Stepwise mutation of a nanobody against a Streptosporangiales peptidase S26 domain-containing protein

The starting design is a nanobody that sits across several surface loops of its target, a peptidase S26 domain-containing protein from Streptosporangiales. All structures and outcomes here are predictions from a structural model, and none has been measured.

Target sequence: MRSRLHRRLLLLVVPLAASALLVARRRLVVVRVRGTSMVPTLQPGDRVLLRRAPAERLRRGQIVVLEPIGLEGQWGTGPLPDPAAADWLVKRIAAMPGDPVPEEVVDQQGLPAGTVVPPGQLVVLGDGVHSSDSRVWGYVPFDRVLGVMLRPLSSMS

Starting nanobody: QVQLQESGGGLVQAGGSLTLSCAVSGLTSFLNDIGWFRQAPGKEREFVAAIILIGGKTYYTDSVKGRFTISRDNAKNTVFLQMNSLKPEDTAVYYCAATDKFLGDDYGDLGLWDYWGQGTQVTVSS

Predicted structure:
């Protein structure tokens, strides 16, 4: 009686565990850093491991991967593209909703002093001196973020 | 990799007009600016005009303001320099350049422009 129940439980647990592992592996993505926007934190050619993340888990100071703004100055809408099939930007969250907009973004975007980030939006900056980021694009919608960097991987060599 | 190919150079009389084209190919989604530089014989390469790809804001060196217009065709990844009221002083090799960097006021710093074309000759005769 108990051995048949243990076998039935194992037959359910092993497929569920395998399915959960498959789902967890789909949350992890590797992207290659291009350009100098994250220097010195990340170098061109570095690979970064990221976790796909919902908006609720985003925090100031995290390094995020996001879909680029369109050339007409418009963000995409709807589902993000397949990570393997798209180009991605890597930036640091400089401000979350309710935070003050950083001074350099206020200046470049012509915003009033003391402006706070609106709901559903981020301000992102690259660590590099010449990063193209929210200084150029303004706010980034939460739904354009693919995920949060967990760790850098070995640099390309 | 990003590749730039200029075209449209040639010989034109003073007061005439010419349109240069820069075809941009390769990994273009990370580019911030495309611009034009020129180099007359015996002179340093100098900034002429630039366009910020997102939003389309344009910049010009003082000597070409009102005469030259930079524009783009997003569908063909092509940037244009319309040159009107040409003067003999505009004679130079014209280069297309691109960068993934936010330049602020540093458009004249050649080291910040990552990709360059081969150049096209513009000759303005009197």
């Amino acid at each position: 009686m108990r051995s048949r129940l243990h076998r039935r439980l194992l037959l359910l647990v092993v497929p569920l565990a395998a399915s959960a592992l498959l789902v967890a592996r789909r949350r992890l993505v590797v992207v290659r850093v291009r350009g100098t926007s994250m220097v010195p934190t990340l170098q061109p050619g570095d690979r970064v491991l990221l976790r796909r993340a919902p908006a609720e888990r985003l925090r100031r100071g995290q390094i995020v991967v996001l879909e680029p703004i369109g050339l007409e100055g418009q963000w995409g809408t709807g589902p993000l593209p397949d990570p393997a099939a798209a180009d991605w930007l890597v930036k640091r969250i400089a401000a979350m909703p309710g935070d003050p907009v950083p001074e350099e973004v206020v200046d470049q975007q012509g915003l009033p002093a003391g402006t706070v980030v609106p709901p559903g939006q981020l301000v992102v900056l690259g660590d590099g001196v010449h990063s193209s980021d929210s200084r150029v694009w303004g706010y980034v919608p939460f739904d354009r973020v693919l995920g949060v960097m967990l760790r850098p991987l070995s640099s390309m060599s | 990799q990003v590749q730039l190919q200029e075209s449209g150079g040639g010989l034109v009389q003073a007061g005439g007009s010419l349109t240069l084209s820069c075809a941009v190919s390769g990994l273009t989604s990370f580019l911030n600016d495309i611009g034009w530089f020129r180099q007359a014989p015996g002179k340093e390469r100098e900034f002429v005009a630039a366009i910020i790809l997102i939003g389309g804001k344009t910049y010009y060196t003082d000597s070409v303001k009102g005469r030259f217009t930079i524009s783009r065709d997003n569908a063909k990844n092509t940037v244009f320099l319309q040159m009107n009221s040409l003067k003999p002083e505009d004679t130079a090799v014209y280069y297309c350049a691109a960068t993934d960097k936010f330049l602020g006021d540093d458009y004249g710093d050649l080291g910040l422009w990552d990709y360059w074309g081969q150049g096209t000759q513009v000759t303005v005769s009197s």

Numbering is sequential along each chain, rather than by an antibody scheme. In the binder's CDR1, Leu27 and Phe30 lie against target Arg34, while Ser29 and Asn32 hydrogen-bond to target Asp87 and Ser132, respectively. Ile54 of CDR2 meets target Ile69, framework Arg72 and Asn74 reach target Leu71, and CDR3 gathers around target His130. Each step mutates the incumbent, the best design so far, and is judged against it.

Step 1 is p.Phe102Trp. In CDR3, Phe102 rests against target Gln108, Ser132 and Val136, and its backbone hydrogen-bonds to target His130. When this mutation is modeled, the stability of the complex is essentially unaffected, and the incumbent stays. Tryptophan preserves these contacts and also reaches target Arg135. The site seems to have room for a larger ring without rewarding it.

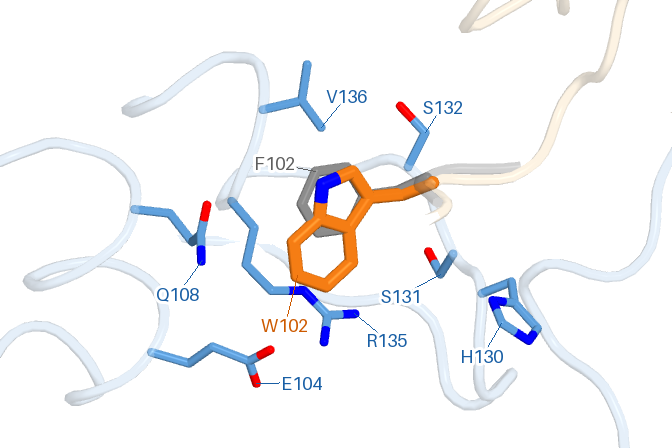
Close-up of p.Phe102Trp with target Gln108, His130, Ser132, Arg135 and Val136, showing the old side chain in gray, the new one in orange and target residues in blue. Each close-up shows one of several predicted models, with close polar atoms joined by dashes; the description keeps to bonds found in a majority of the models.

Step 2, p.Phe30Trp + p.Phe102Thr, alters the same CDR3 residue along with Phe30, which touches target Arg34 and Leu89. The pair is worth a look because it hardly moves predicted binding, and it is not retained. Trp30 trades target Leu89 for Gly35. Thr102 loses target Gln108 and Val136 but keeps the backbone bonds to His130, while binder Asp100 gains a hydrogen bond to target Thr36. The backbone at 102 may matter more than the ring, although gains elsewhere could mask a loss.

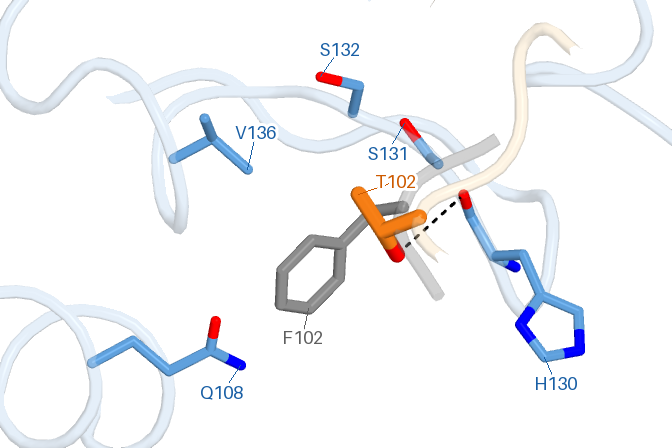
Close-up of p.Phe102Thr with target Gln108, His130, Ser132 and Val136.

Step 3 is p.Asp100Glu + p.Lys101Gly, in CDR3. Asp100 grazes target Gly35, Thr36 and Ser132, and Lys101 leans on target His130. For this binder, the pair is predicted to hinder binding severely, and it is dropped. The model cannot place the variant reliably. A longer acid may fit poorly, or glycine may remove a contact and loosen the loop; the two effects cannot be separated.

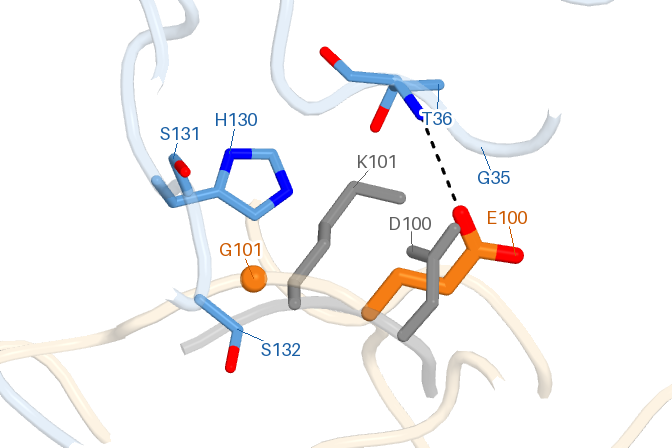
Close-up of p.Asp100Glu + p.Lys101Gly with target Gly35, Thr36, His130 and Ser132.

Step 4 is p.Gly55Lys, at a CDR2 glycine that just brushes target Leu71. According to the model, the mutation appears to boost binding, and the variant becomes the incumbent. Lys55 itself only skims target Gln109 and Val136, but binder Ile54 gains target Leu71 and Val136, and binder Phe30 gains target Pro68. Binder Ser29 and Asn74 lose some packing. The benefit may be indirect, arising from better seating of the neighboring hydrophobic side chain.

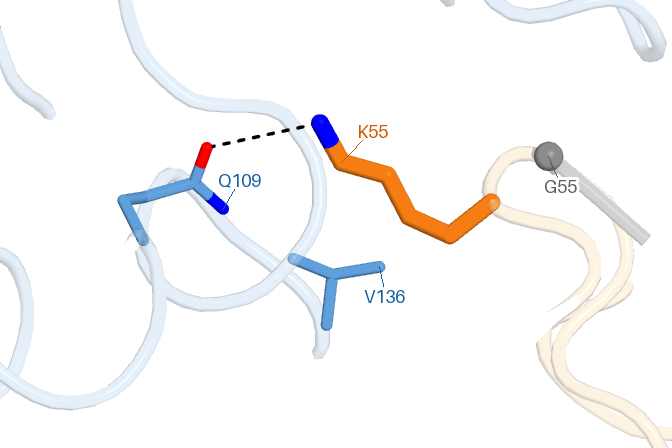
Close-up of p.Gly55Lys with target Gln109 and Val136.

Step 5 is p.Leu53Glu + p.Asp106Gly. In the incumbent, Leu53 of CDR2 contacts target Leu71, and Asp106 of CDR3 contacts target His130. The binder bearing both mutations is predicted to engage the target far less tightly than the incumbent does, and it is discarded. No dependable binding geometry emerges. A carboxylate is a poor partner for leucine, and glycine could slacken CDR3, so either mutation may be responsible.

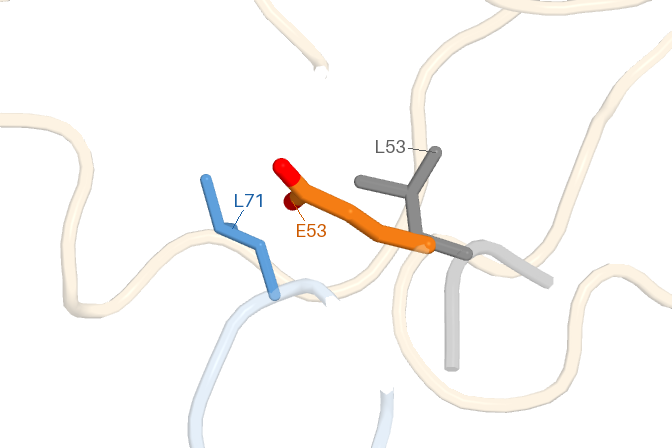
Close-up of p.Leu53Glu with target Leu71.

Step 6 is p.Phe30Gln + p.Ile54Asn. Phe30 now touches target Arg34, Pro68, Asp87 and Leu89, while Ile54 nestles among target Ile69, Leu71, Val136 and Trp137. With these mutations, predicted binding suffers greatly, and the incumbent stands. The variant's position on the target is uncertain. Both surfaces are substantially nonpolar, and polar amides probably cannot replace the greasy side chains that covered them.

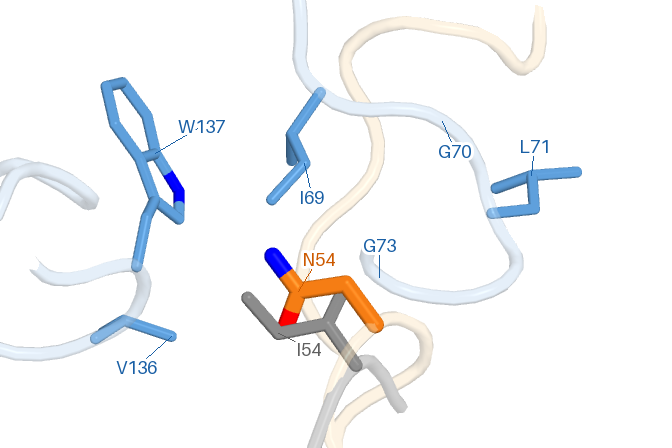
Close-up of p.Ile54Asn with target Ile69, Leu71, Val136 and Trp137.

Step 7 is p.Ser29Tyr. This CDR1 serine is by now only in glancing contact with target Pro68, Ile69 and Asp87. When the mutation is modeled, the complex is stabilized, and tyrosine is carried forward. Its ring lies against target Arg34, Asp87 and Leu89, as binder Phe30 gives up target Pro68, Asp87 and Leu89 and gains Gly35. Binder Lys55 also acquires a backbone-to-backbone hydrogen bond with target Leu71 and contact with Gly73. A large ring with a polar tip plausibly suits this mixture of charged and aliphatic side chains.

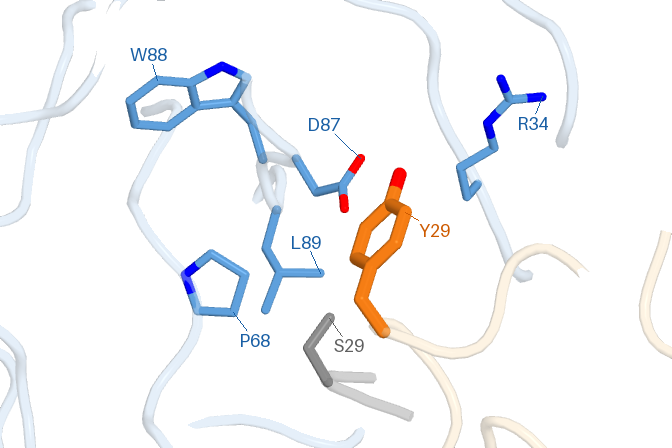
Close-up of p.Ser29Tyr with target Arg34, Asp87, Trp88 and Leu89.

Step 8, p.Phe30Glu + p.Ile54Glu, replaces Phe30, now against target Arg34 and Gly35, and Ile54, against target Ile69 and Leu71. The pair merits attention because it greatly impairs predicted binding, and it is rejected. The model finds no convincing arrangement. Any attraction between Glu30 and target Arg34 seems insufficient to offset the lost packing and the cost of putting charge beside nonpolar residues.

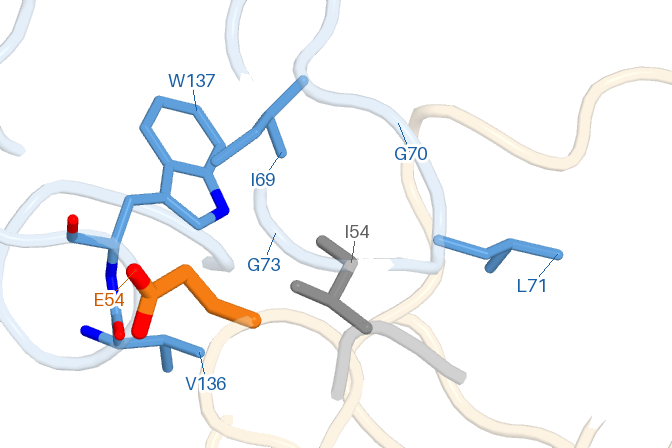
Close-up of p.Ile54Glu with target Ile69, Leu71, Val136 and Trp137.

Step 9 is p.Tyr29His, which changes the ring covering target Arg34, Asp87 and Leu89. For this binder, histidine is expected to hinder binding, so tyrosine remains. His29 makes only faint contact with target Pro68 and Asp87. Binder Lys55 loses its backbone bond to target Leu71, while binder Ile54 picks up target Val136 and Trp137. The smaller, more polar ring probably cannot span the patch that tyrosine covers.

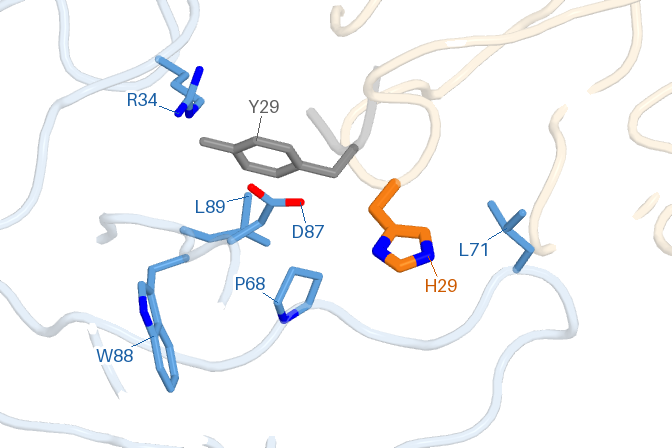
Close-up of p.Tyr29His with target Arg34, Pro68, Asp87 and Leu89.

Step 10 is p.Gly104Pro + p.Leu110Pro, at CDR3 positions that have no lasting contact with the target. In the calculations, the pair appears to boost binding, and both prolines enter the incumbent. Pro104 only grazes target Gln108, and Pro110 stays clear. Elsewhere, binder Phe102 gains target Arg135, binder Ile54 gains target Val136, and binder Asn74 hydrogen-bonds to target Glu72. Proline restricts the backbone and may hold CDR3 in a useful shape, though neither mutation can be credited alone.

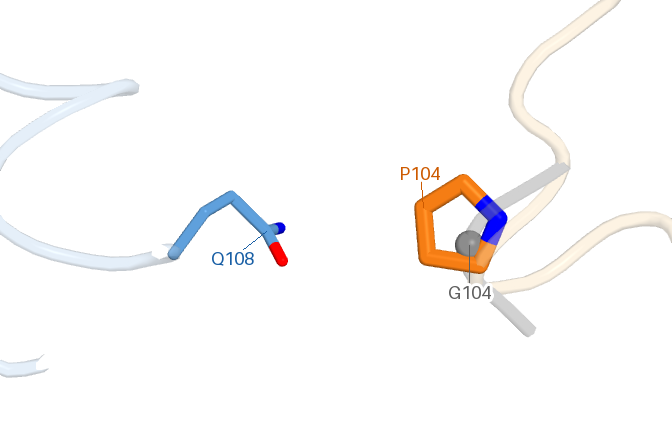
Close-up of p.Gly104Pro with target Gln108.

Step 11 is p.Phe102Pro. Phe102 currently contacts target Gln108, Ser132, Arg135 and Val136 and pairs its backbone with that of target His130. The binder bearing this mutation is predicted to engage the target much less tightly than the incumbent does, and it is set aside. It cannot be positioned with confidence. Because threonine was tolerated here, albeit alongside Trp30, loss of the ring is an unlikely full explanation. Proline lacks a backbone amide hydrogen and constrains the chain, which could disrupt the pairing with target His130.

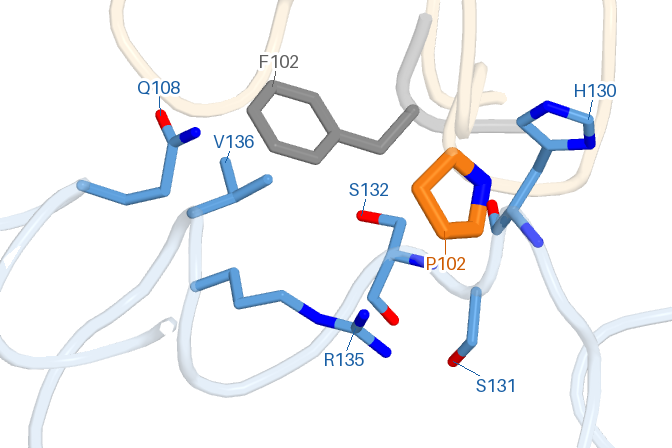
Close-up of p.Phe102Pro laid onto the earlier design's pose, with target Gln108, His130, Ser132, Arg135 and Val136.

Step 12 is p.Leu53Thr + p.Ile54Leu, in CDR2. Leu53 lightly touches target Leu71, and Ile54 sits against target Ile69, Leu71 and Val136. As for this pair, computed binding suffers heavily, and the incumbent is unchanged. No trustworthy complex results. Leucine is about as hydrophobic as isoleucine, so the branching at 54 may matter, or Leu53 may be needed to support the loop.

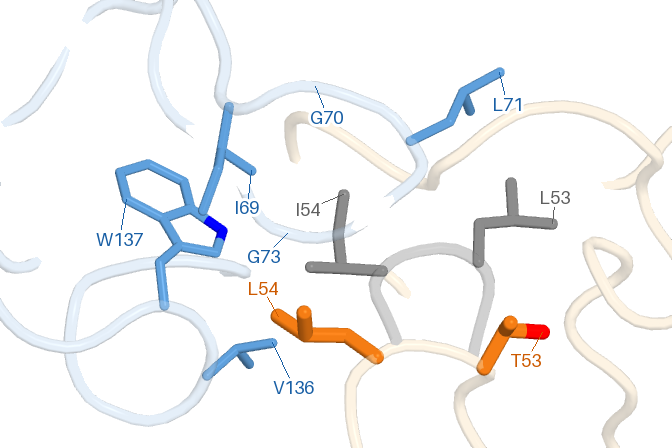
Close-up of p.Leu53Thr + p.Ile54Leu with target Ile69, Leu71, Val136 and Trp137.

Step 13, p.Tyr29Ser, restores the original residue in place of the tyrosine lying on target Arg34, Asp87 and Leu89. When the reversion is modeled, the complex is destabilized, and tyrosine is kept. Ser29 hydrogen-bonds to target Asp87, and binder Phe30 returns to target Asp87 and Leu89, but binder Lys55 loses its hold on target Leu71 and Gly73. As with histidine, a smaller residue seems unable to replace the broad coverage of tyrosine.

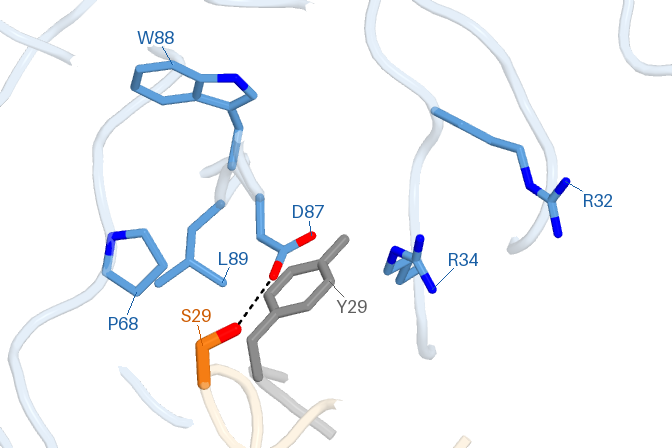
Close-up of p.Tyr29Ser with target Arg34, Asp87, Trp88 and Leu89.

Step 14 is p.Ile52Arg + p.Tyr107Arg. Ile52 of CDR2 is in marginal contact with target Val136, and Tyr107 of CDR3 has no persistent partner on the target. The pair deserves a look because it improves predicted binding, and both arginines are adopted. Arg52 still only skims target Val136, and Arg107 makes no sustained contact. Binder Leu27 gains target Arg34, but binder Ile54 loses target Leu71 and Val136, and binder Asn74 loses its bond to target Glu72. These contacts do not explain the gain.

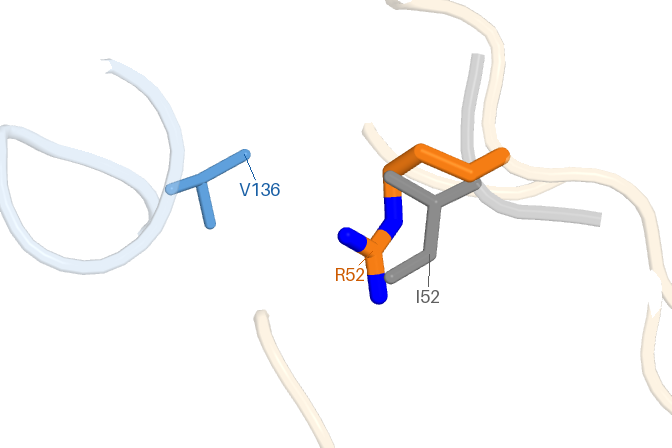
Close-up of p.Ile52Arg with target Val136.

Step 15 is p.Lys55Tyr + p.Phe102Tyr. Lys55 has its backbone bond to target Leu71 and touches Gly73, while Phe102 holds its place beside target Gln108, His130, Ser132, Arg135 and Val136. For this binder, the pair is predicted to hinder binding, and it is not kept. Both tyrosines preserve the earlier contacts, with Tyr55 adding target Glu72 and Tyr102 hydrogen-bonding to target Gln108. The added contacts leave the decline unexplained, although losing a positive charge near target Glu72 could contribute.

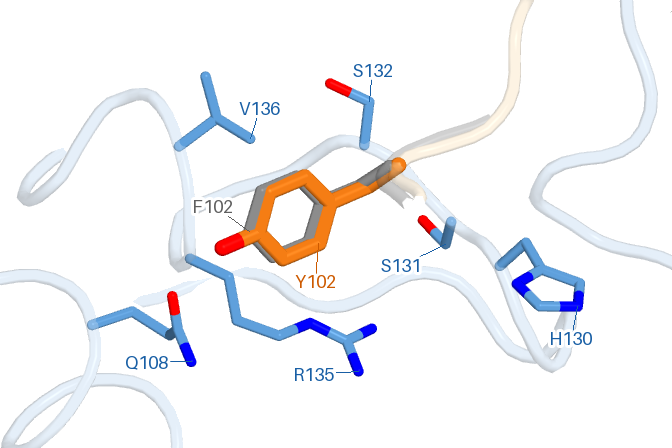
Close-up of p.Phe102Tyr with target Gln108, His130, Ser132, Arg135 and Val136.

Step 16, p.Arg52Lys + p.Lys55Arg, exchanges the basic residues of CDR2, where Arg52 brushes target Val136 and Lys55 meets target Leu71 and Gly73. By the model's account, the exchange appears to compromise binding, and the incumbent is retained. Lys52 remains peripheral, Arg55 adds a hydrogen bond to the backbone of target Gly73, and binder Ile54 regains target Leu71. The contacts again offer no explanation, and since net charge is conserved, charge alone does not account for the preference.

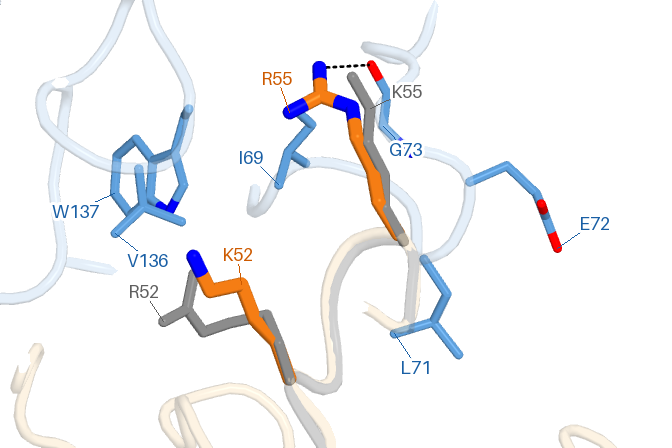
Close-up of p.Arg52Lys + p.Lys55Arg with target Leu71, Glu72, Gly73 and Val136.

The best design overall is that of step 14, which carries p.Ser29Tyr + p.Ile52Arg + p.Gly55Lys + p.Gly104Pro + p.Tyr107Arg + p.Leu110Pro. It is predicted to bind far better than the starting design, and its interface is modeled with confidence.

Final nanobody: QVQLQESGGGLVQAGGSLTLSCAVSGLTYFLNDIGWFRQAPGKEREFVAAIRLIKGKTYYTDSVKGRFTISRDNAKNTVFLQMNSLKPEDTAVYYCAATDKFLPDDRGDPGLWDYWGQGTQVTVSS

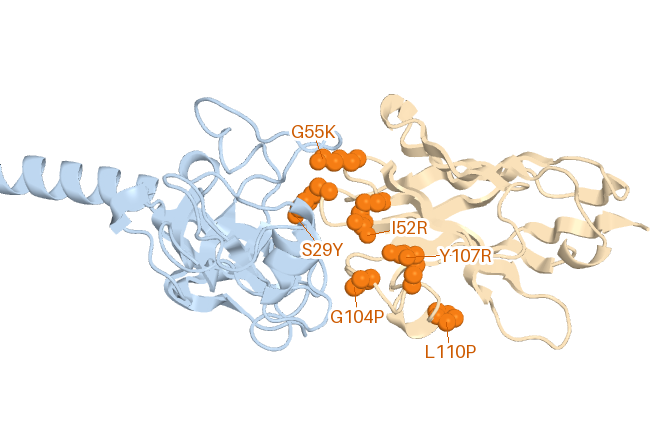
The whole final complex, with the target in pale blue, the binder in pale orange and the side chains that differ from the start as orange spheres.

Against this target, the predictions favor aromatic residues in CDR1. Binder Tyr29 covers target Arg34, Asp87 and Leu89 and, in the final model, hydrogen-bonds to the backbone of target Trp88. Binder Phe30 adjoins target Arg34 and Gly35, and binder Asn32 supplies a polar partner for target Ser132. In CDR2, they favor hydrophobic Leu53 and Ile54 facing the target's Ile69 to Leu71 stretch, followed by Lys55. In CDR3, they favor keeping Asp100 beside target Thr36, Lys101 against target His130, and a residue at 102 whose backbone can pair with His130, for which phenylalanine suffices. Prolines at binder positions 104 and 110 and arginines at 52 and 107 are favored as pairs, despite making little direct contact.

The predictions argue against serine or histidine at binder position 29 and proline at 102. They also disfavor polar or acidic replacements at 30, 53 and 54, and glycine at 101 or 106, although these were tested only in combinations. Additional contacts, by themselves, are an unreliable guide to better predicted binding.